# Design review: an antibody Fv against a bacterial response regulator domain

The starting design is an antibody Fv that sits across a loop and the neighbouring helices of a bacterial response regulatory domain-containing protein. All structures and binding effects described here are predicted by computation, and none has been measured.

Target sequence: MSRKVLIVDDDPSIRTLLDDYLIELDFEILHATDGREGWALYRQHSPDLVIADIFMPEMNGLELTEKIKDSDDPPPVMLISGVPLNQTEIEMQQERADGFLEKPYMFWQMKEMINKLLPETASA

Starting design: VH: QVQLQESGPGLVKPSETLSLTCSVSGGPDRGYFSTWIRQPPGKGLEWVGYITQSGNTNYNPSLKSRITISVAPSKNHFSLELTSMTAADTAVYYCARFEGELATSLAYWGQGTLVTVSS VL: DIVMTQSPVSLPVTPGEPASISCNSSQSSRRKYRLLLIDWYLQKPGQSPKLMIYLTSRLAFGVPDRFSGSGSGTDFTLKISRVEAEDVGVYYCMQSFSRPPTFGPGTRVDIK

The predicted pose of the binder on its target:
Amino acid sequence: MSRKVLIVDDDPSIRTLLDDYLIELDFEILHATDGREGWALYRQHSPDLVIADIFMPEMNGLELTEKIKDSDDPPPVMLISGVPLNQTEIEMQQERADGFLEKPYMFWQMKEMINKLLPETASA
Amino acid sequence: QVQLQESGPGLVKPSETLSLTCSVSGGPDRGYFSTWIRQPPGKGLEWVGYITQSGNTNYNPSLKSRITISVAPSKNHFSLELTSMTAADTAVYYCARFEGELATSLAYWGQGTLVTVSS
Amino acid sequence: DIVMTQSPVSLPVTPGEPASISCNSSQSSRRKYRLLLIDWYLQKPGQSPKLMIYLTSRLAFGVPDRFSGSGSGTDFTLKISRVEAEDVGVYYCMQSFSRPPTFGPGTRVDIK
């Protein structure tokens, strides 16, 4: 039973690299291009991790995080930002998201965050 | 179009602190890490560290306790301080810039400045 | 730290002929099928390094298409299909896969 990662990004500039990394770790990857599609795929597939851009059309990543975190037993949510957040956005990110990564980032930062949010403790 | 230029002393006495500045002109306001690389004479390249636009630093573990990298409020220059200099720190010091959404590549480099540690 | 090695140390070349240089990483066993984050830099005498190839195989802006990069596992290669005089210098590979980023020791390319 492979763990699922939902990636929500309207402009996935490193999508191929991240897909290759996650596939080699036996994750199943789900892709959405906006927050509305992300929410639909979240409900349909119950992913174990959500990685979303903050700034995207229809429903931004902060709004998506709120909806996910209001559900039963929500997964970790990592948010990615290509621009500095204003104070309101900082407060929303700090309140609900489990991880945050500012662009640009080194690939090891992405790997470290994924391992933090989905530790290899298998069980229980 | 981005131009980087190192400045600072070319000679440092043992045990003193090196202080270098990189001035930056042109290029985008966002989407980069400000980086220091060094090269001992006749030898290869060594990453020293970088600072992000939000002020987060990442230092080479072998040098970590001696490094401070900072960026000016204006963003038009950034600096390196390296404490407790020894002869092993003699090198050409380059400032450089990682660019792109995934910061993998050093697309822009300064000309480099030789720093000699000599008694 | 990931150790990068390069071969050969020195590569004398004849203009117009192909050249190939190799780069190897020390942490292949954990990631034998994994993502590759290798850059190649050329440092001409008296100059700063210049990015030639990034993400293992992508040419940097302005780099002629006689240059190519490839690699898998621990083994990476830079090739020049037809060497020109301006291609001389020291070529360094760099990994940014693990902290800290590390460079290979360099391969000197000279005209015979």

Numbering is sequential along each chain and follows no antibody scheme. Binder residues are marked VH or VL, and unmarked residues belong to the target.

VH covers the target loop from Lys103 to Met106. VH Phe33, VH Tyr50 and VH Phe98 gather around Met106, while CDR-H3 forms a salt bridge with Lys103 and backbone hydrogen bonds with Tyr105. VL meets the helices: CDR-L1 touches Leu17, Glu24 and Phe107, and CDR-L3 lies against Trp108 and Lys111. Each round modifies the template, meaning the best design so far.

## Round 1

VH phenylalanine 33 to tryptophan is paired with VH asparagine 58 to serine. The phenylalanine, in CDR-H1, rests on Pro104, Tyr105 and Met106, and the asparagine, in CDR-H2, only grazes Trp108.

The pair is predicted to be deleterious and is dropped. No reliable bound structure emerges, so contacts cannot show which replacement is responsible.

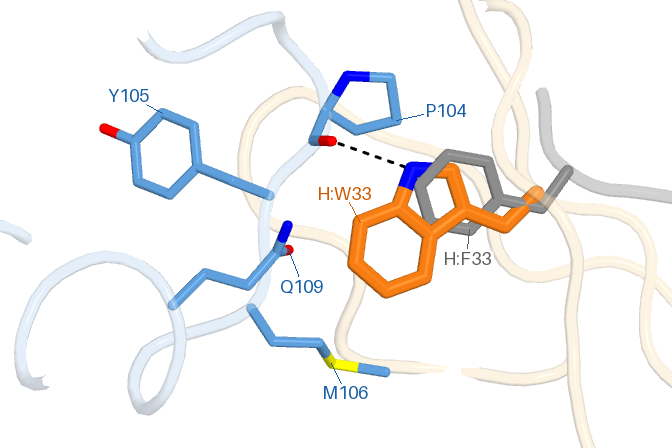
VH phenylalanine 33 to tryptophan, with the old side chain gray, the new one orange, and target Pro104, Tyr105, Met106 and Gln109 blue. The close-ups each come from a single predicted structure, whose polar contacts are dashed; some don't hold up in repeat predictions, and the text doesn't count them.

## Round 2

VH phenylalanine 33 to tryptophan is now made alone, enlarging the ring that lies on Pro104, Tyr105 and Met106.

Predicted affinity decreases sharply, and the starting design remains the template. The pose is again uncertain, but a reasonable inference is that the indole is too bulky to fit against this loop.

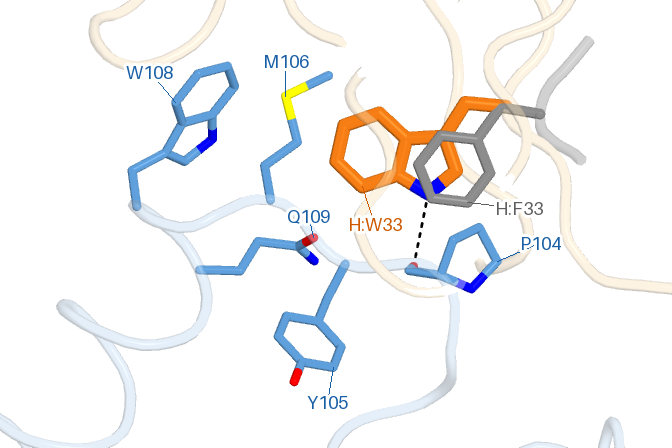
VH phenylalanine 33 to tryptophan beside target Pro104, Tyr105, Met106, Trp108 and Gln109.

## Round 3

In CDR-L3, the replacement is VL phenylalanine 97 to aspartate. The phenylalanine leans on Lys111 and makes a backbone hydrogen bond to it.

The result is a predicted gain, and VL Asp97 enters the template. It keeps the hydrogen bond and adds a salt bridge with Lys111, which probably explains the benefit. Elsewhere, CDR-L1 loses some packing on Leu17 and Glu24, while VH Glu101 settles against Asp11 and Ile14, near the like-charged Asp53.

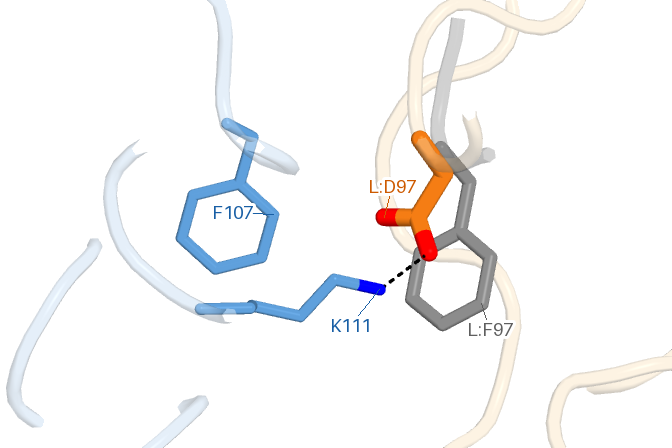
VL phenylalanine 97 to aspartate beside target Phe107 and Lys111.

## Round 4

VL arginine 99 to leucine changes a CDR-L3 residue that lies against Trp108 and forms a salt bridge with Glu112.

A large predicted loss follows, so the arginine stays. Leucine cannot pair with Glu112, and its branched side chain may fit poorly beside Trp108, but without a dependable pose the cause remains open.

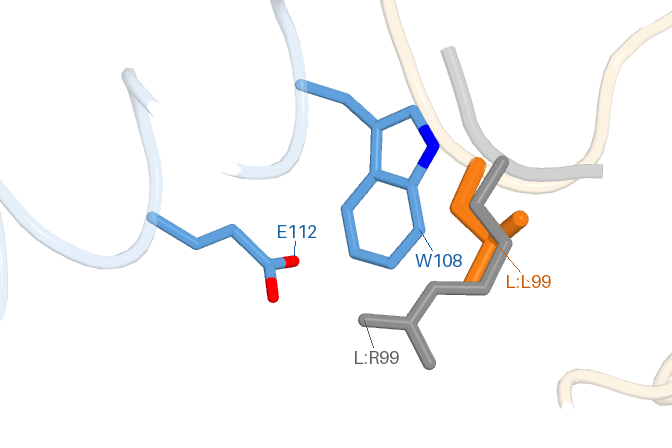
VL arginine 99 to leucine beside target Trp108 and Glu112.

## Round 5

This round combines VH leucine 102 to proline with VL serine 98 to glutamate. The leucine, in CDR-H3, contacts Leu17, Tyr105 and Phe107, while the serine, in CDR-L3, brushes Trp108 and Lys111.

Together they are predicted to improve binding, and both are carried forward. The proline keeps the leucine's partners and adds Ile14, whereas the glutamate remains peripheral. VL Arg31 gains a salt bridge with Glu120, and VH Ser54 loses its hydrogen bond to Glu102. Proline may stiffen CDR-H3 over the hydrophobic patch and glutamate may complement Lys111, but their contributions cannot be separated.

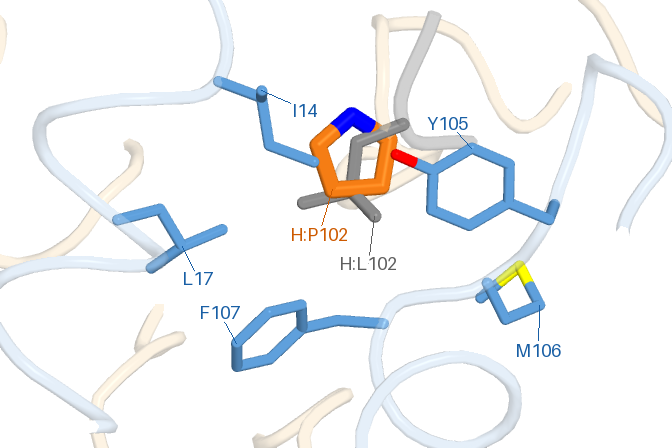
VH leucine 102 to proline among target Ile14, Leu17, Tyr105, Met106 and Phe107.

## Round 6

VL aspartate 97 to leucine puts a hydrophobic residue where the template has a salt bridge and a backbone hydrogen bond with Lys111.

The replacement is predicted to be neutral and is not adopted. Leucine retains the hydrogen bond and packs against Phe107, which plausibly offsets the missing charge pair.

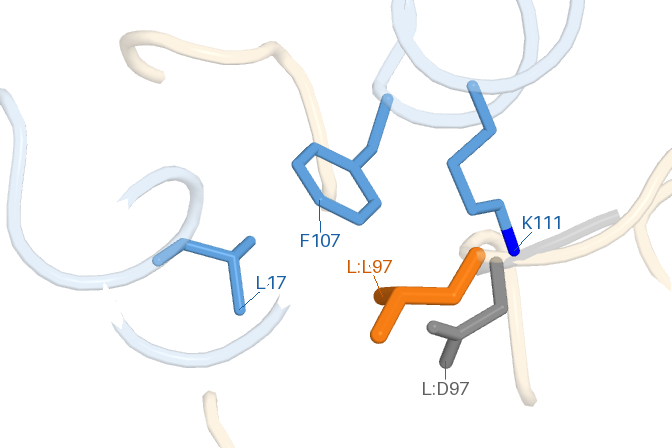
VL aspartate 97 to leucine with target Leu17, Phe107 and Lys111.

## Round 7

VL aspartate 97 to methionine exchanges the same partner of Lys111 for a longer, flexible side chain.

Predicted affinity is essentially unchanged, and the template keeps aspartate. Methionine gives up both polar links to Lys111 but reaches Phe107. This position appears to be served about equally by a charge pair or by nonpolar contact with that ring.

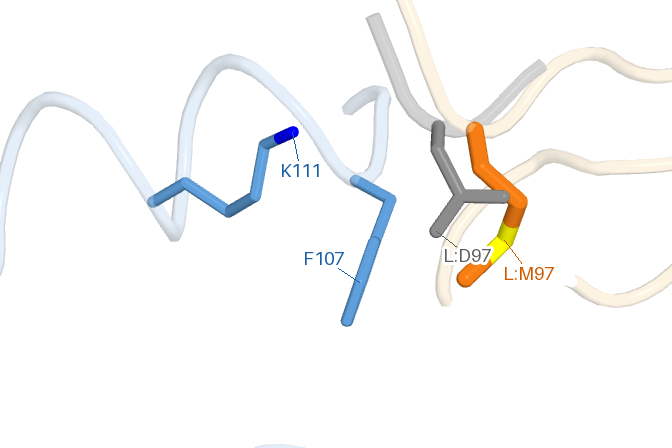
VL aspartate 97 to methionine with target Phe107 and Lys111.

## Round 8

VL glutamate 98 to lysine reverses the charge of a residue in only light contact with Trp108 and Lys111.

This is predicted to impair binding, so the glutamate remains. The new lysine still skims Trp108 but no longer touches Lys111, and the salt bridge between VL Arg31 and Glu120 disappears. Repulsion from Lys111 is a likely cause, since charges interact even without close packing.

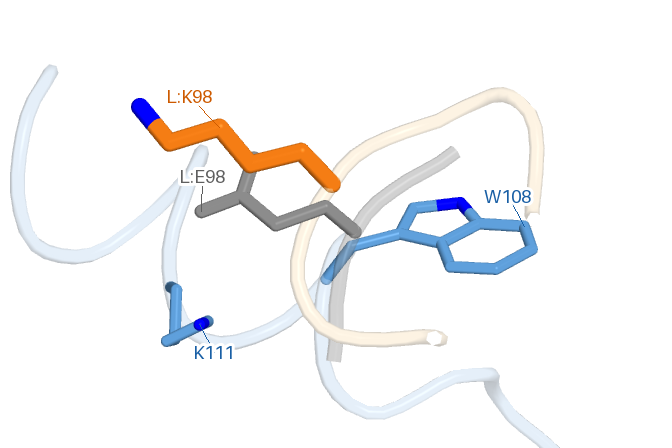
VL glutamate 98 to lysine near target Trp108 and Lys111.

## Round 9

In CDR-L1, VL leucine 37 to histidine alters a side chain that sits against Leu17 and Phe107.

The replacement is predicted to be beneficial and joins the template. Histidine keeps Leu17 and releases Phe107, while VL Arg58 in CDR-L2 gains a hydrogen bond to Thr16. CDR-L1 contacts with Glu24 and Glu120 are lost. A polar ring may better suit the edge of the hydrophobic patch, near Asp20, though the contacts explain this only partly.

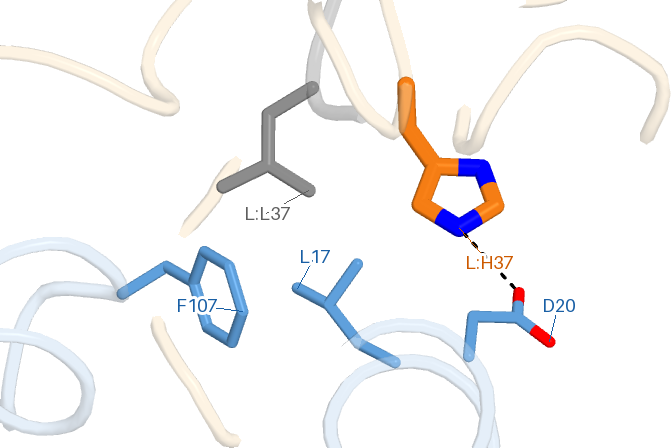
VL leucine 37 to histidine beside target Leu17, Asp20 and Phe107.

## Round 10

CDR-H3 receives VH glutamate 99 to aspartate and VH glutamate 101 to threonine. VH Glu99 has no persistent target contact, whereas VH Glu101 touches Ile14 and Lys103 and forms a salt bridge with the latter.

Predicted affinity decreases, and neither replacement is kept. Threonine contacts Lys103 and Tyr105 without the salt bridge, and aspartate still has no steady partner on the target. Either the missing charge pair or altered support within the loop could be responsible.

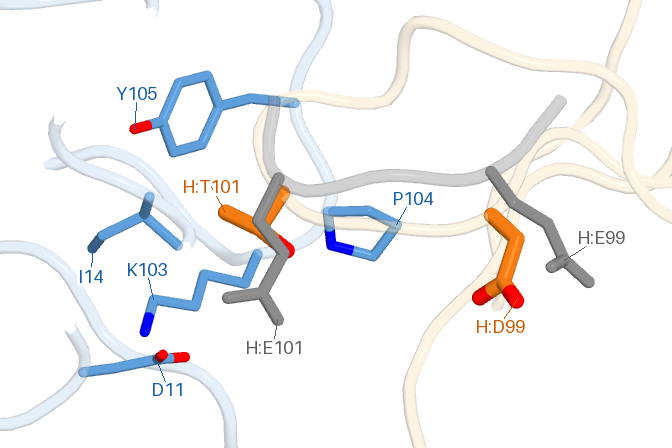
VH glutamate 101 to threonine and VH glutamate 99 to aspartate, with target Asp11, Ile14, Lys103, Pro104 and Tyr105.

## Round 11

VL arginine 99 to proline places a compact ring where the arginine rests on Trp108.

The predicted effect is neutral, leaving the template as it is. Proline maintains the Trp108 contact, and VL Leu36 picks up Asp20. The arginine has no salt bridge with Glu112 in this template, which may help explain why proline is tolerated here although leucine was not in round 4.

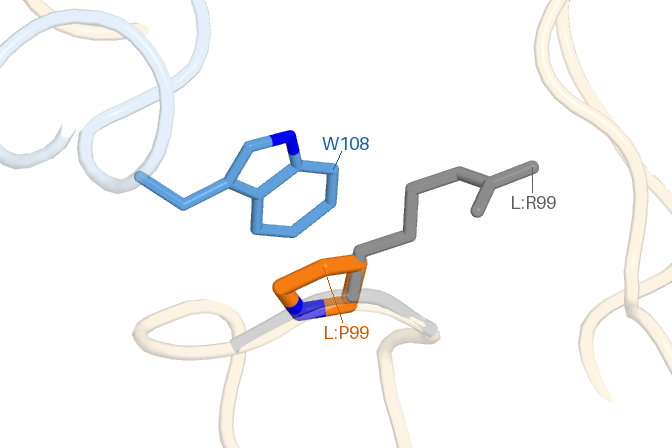
VL arginine 99 to proline against target Trp108.

## Round 12

VH glutamate 101 to threonine is combined with VL arginine 99 to proline. The glutamate touches Ile14 and pairs with Lys103, and the arginine contacts Trp108.

Predicted affinity holds about level, and the template is retained. Threonine packs against Ile14 and Lys103, and proline against Trp108. The Lys103 salt bridge therefore seems dispensable here. That casts suspicion on VH Asp99 in round 10, although that round does not isolate it.

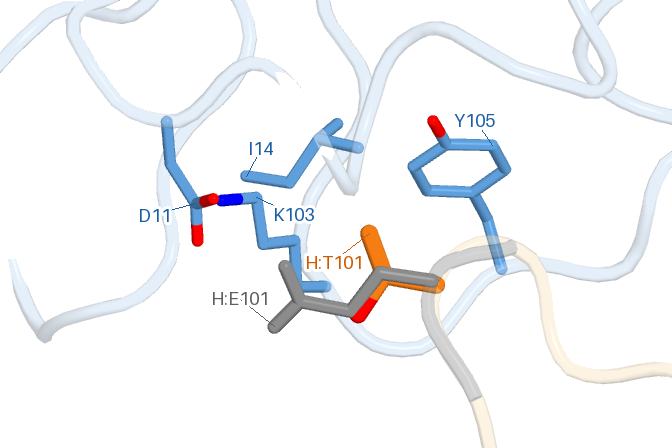
VH glutamate 101 to threonine with target Asp11, Ile14, Lys103 and Tyr105.

## Round 13

VH proline 102 to tyrosine accompanies VL arginine 99 to proline. The VH proline nestles among Leu17, Tyr105 and Phe107, while the VL arginine lies on Trp108.

The combination is predicted to be strongly deleterious and is discarded. It yields no trustworthy pose. Because VL Pro99 alone is neutral on this template, the tyrosine is the likelier cause, perhaps because it crowds the hydrophobic patch.

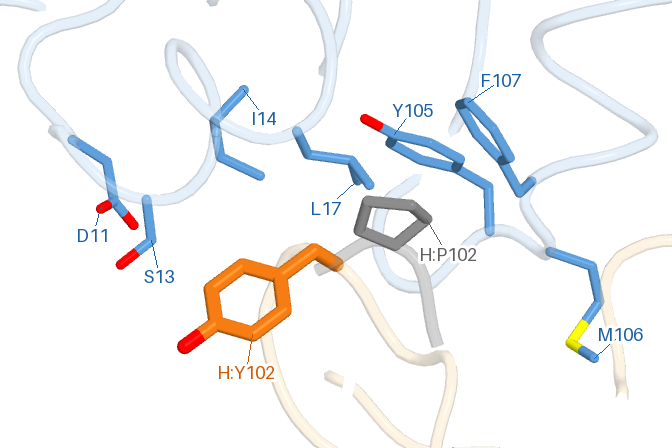
VH proline 102 to tyrosine with target residues including Ile14, Leu17, Tyr105 and Phe107.

## Round 14

The replacements are VH tyrosine 50 to phenylalanine and VL aspartate 97 to glutamate. The tyrosine, in CDR-H2, contacts Met106 and Trp108. In this template the aspartate holds Lys111 only through a backbone hydrogen bond.

Predicted affinity increases, and both enter the template. Phenylalanine preserves the packing without the hydroxyl. Glutamate lies against Phe107 and forms a salt bridge with Lys111, and VH Glu101 gains contact with Tyr105. The longer acid seems to unite the interactions seen separately at VL position 97, but neither replacement can take sole credit.

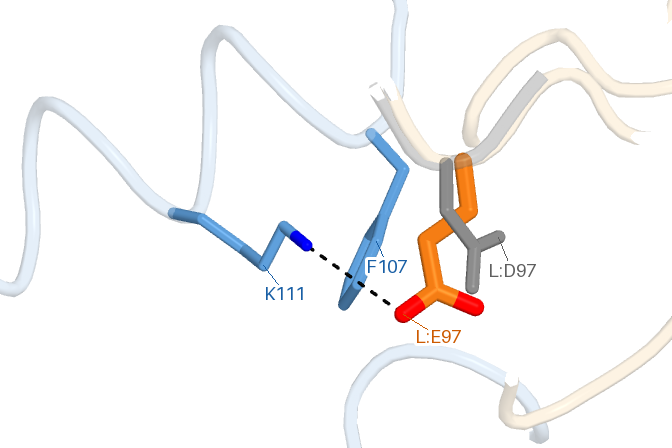
VL aspartate 97 to glutamate beside target Phe107 and Lys111.

## Round 15

VH phenylalanine 50 to tyrosine is made together with VH proline 102 to tyrosine. The phenylalanine touches Met106 and Trp108, and the proline touches Leu17, Tyr105 and Phe107.

The outcome is a predicted loss, so the template stands. VH Tyr50 keeps the same partners, but VH Tyr102 leaves the hydrophobic patch for Ser13, and VH Glu101 loses Ile14 and Tyr105. This again suggests that tyrosine does not fit the proline's site, although the restored hydroxyl at VH position 50 may contribute.

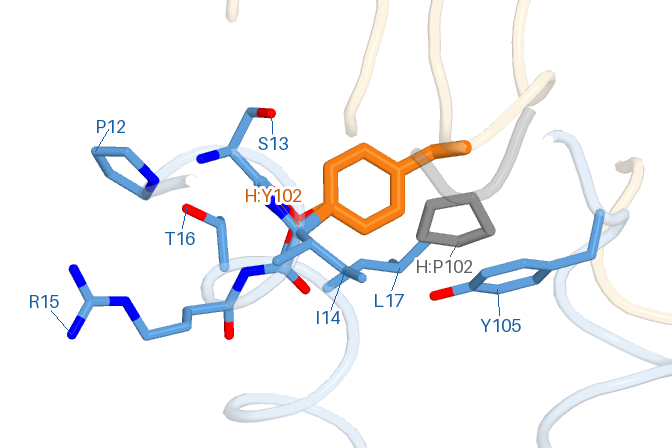
VH proline 102 to tyrosine with target Pro12 through Leu17 and Tyr105.

## Round 16

VL arginine 99 to proline is tried on the current template, where the arginine still lies against Trp108.

Here it is predicted to impair binding and is set aside. Proline keeps Trp108, but VL Leu36 and VL His37 lose Leu17, and VL Arg58 loses its hydrogen bond to Thr16. With VL Glu97 and VH Phe50 present, a constrained CDR-L3 may shift VL away from that helix. Neutrality on one template need not transfer to another.

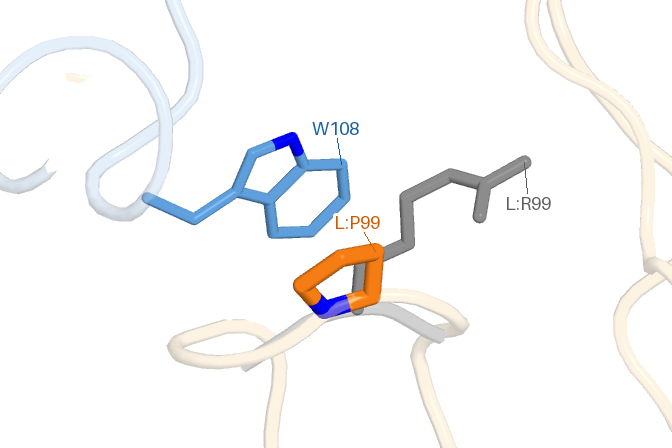
VL arginine 99 to proline next to target Trp108.

## Round 17

VH alanine 103 to glycine removes the methyl group from a CDR-H3 residue whose backbone is hydrogen bonded to that of Tyr105.

Predicted affinity decreases, and the alanine is retained. Glycine loses the hydrogen bond and only grazes Leu17, while VH Glu101 and VH Pro102 both let go of Tyr105. Added flexibility probably weakens the conformation that aligns CDR-H3 with the target loop.

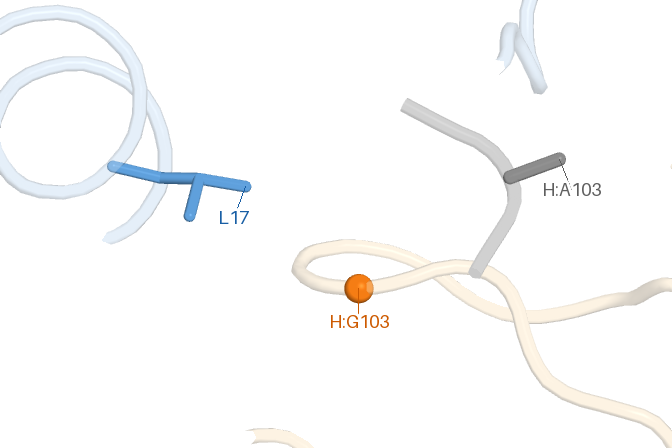
VH alanine 103 to glycine near target Leu17, with the old binder laid onto the new pose.

## The resulting design

The best design is the template established in round 14. It differs from the start at VH Phe50, VH Pro102, VL His37, VL Glu97 and VL Glu98. Its predicted gain over the start is large, and its interface is modelled with confidence.

Final design: VH: QVQLQESGPGLVKPSETLSLTCSVSGGPDRGYFSTWIRQPPGKGLEWVGFITQSGNTNYNPSLKSRITISVAPSKNHFSLELTSMTAADTAVYYCARFEGEPATSLAYWGQGTLVTVSS VL: DIVMTQSPVSLPVTPGEPASISCNSSQSSRRKYRLLHIDWYLQKPGQSPKLMIYLTSRLAFGVPDRFSGSGSGTDFTLKISRVEAEDVGVYYCMQSEERPPTFGPGTRVDIK

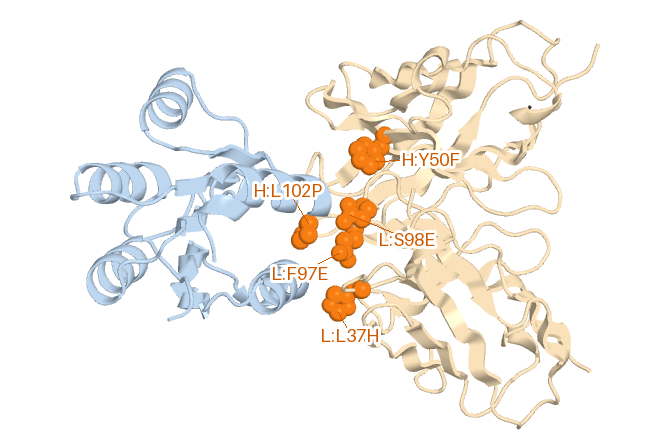
The whole final complex, with the target pale blue, the binder pale orange and the side chains that differ from the start as orange spheres.

## What this target wants

The predictions favor closely fitted nonpolar side chains over the central surface. VH Phe33, VH Phe50 and VH Phe98 surround Met106, and the compact VH Pro102 meets Leu17, Tyr105 and Phe107. VH Ala103 supplies a backbone hydrogen bond to Tyr105. VH Glu101 pairs with Lys103, although threonine can be tolerated there.

Around that center, they favor polar and charged residues that match the helices. In the final model, VL Glu97 and VL Glu98 both pair with Lys111, and the former also covers Phe107. Leucine or methionine at VL position 97 does about as well as aspartate. VL His37 touches Leu17 and hydrogen bonds to Asp20, beside the nonpolar packing of VL Leu36. VL Arg34 pairs with Glu24, VL Arg58 bonds to Thr16, and VL Arg99 and VL Pro101 rest on Trp108.

The predictions disfavor tryptophan at VH position 33, tyrosine at VH position 102, glycine at VH position 103, lysine at VL position 98 and leucine at VL position 99. Proline at VL position 99 is neutral at best, and shortening VH Glu99 is suspect even though it has no steady contact with the target.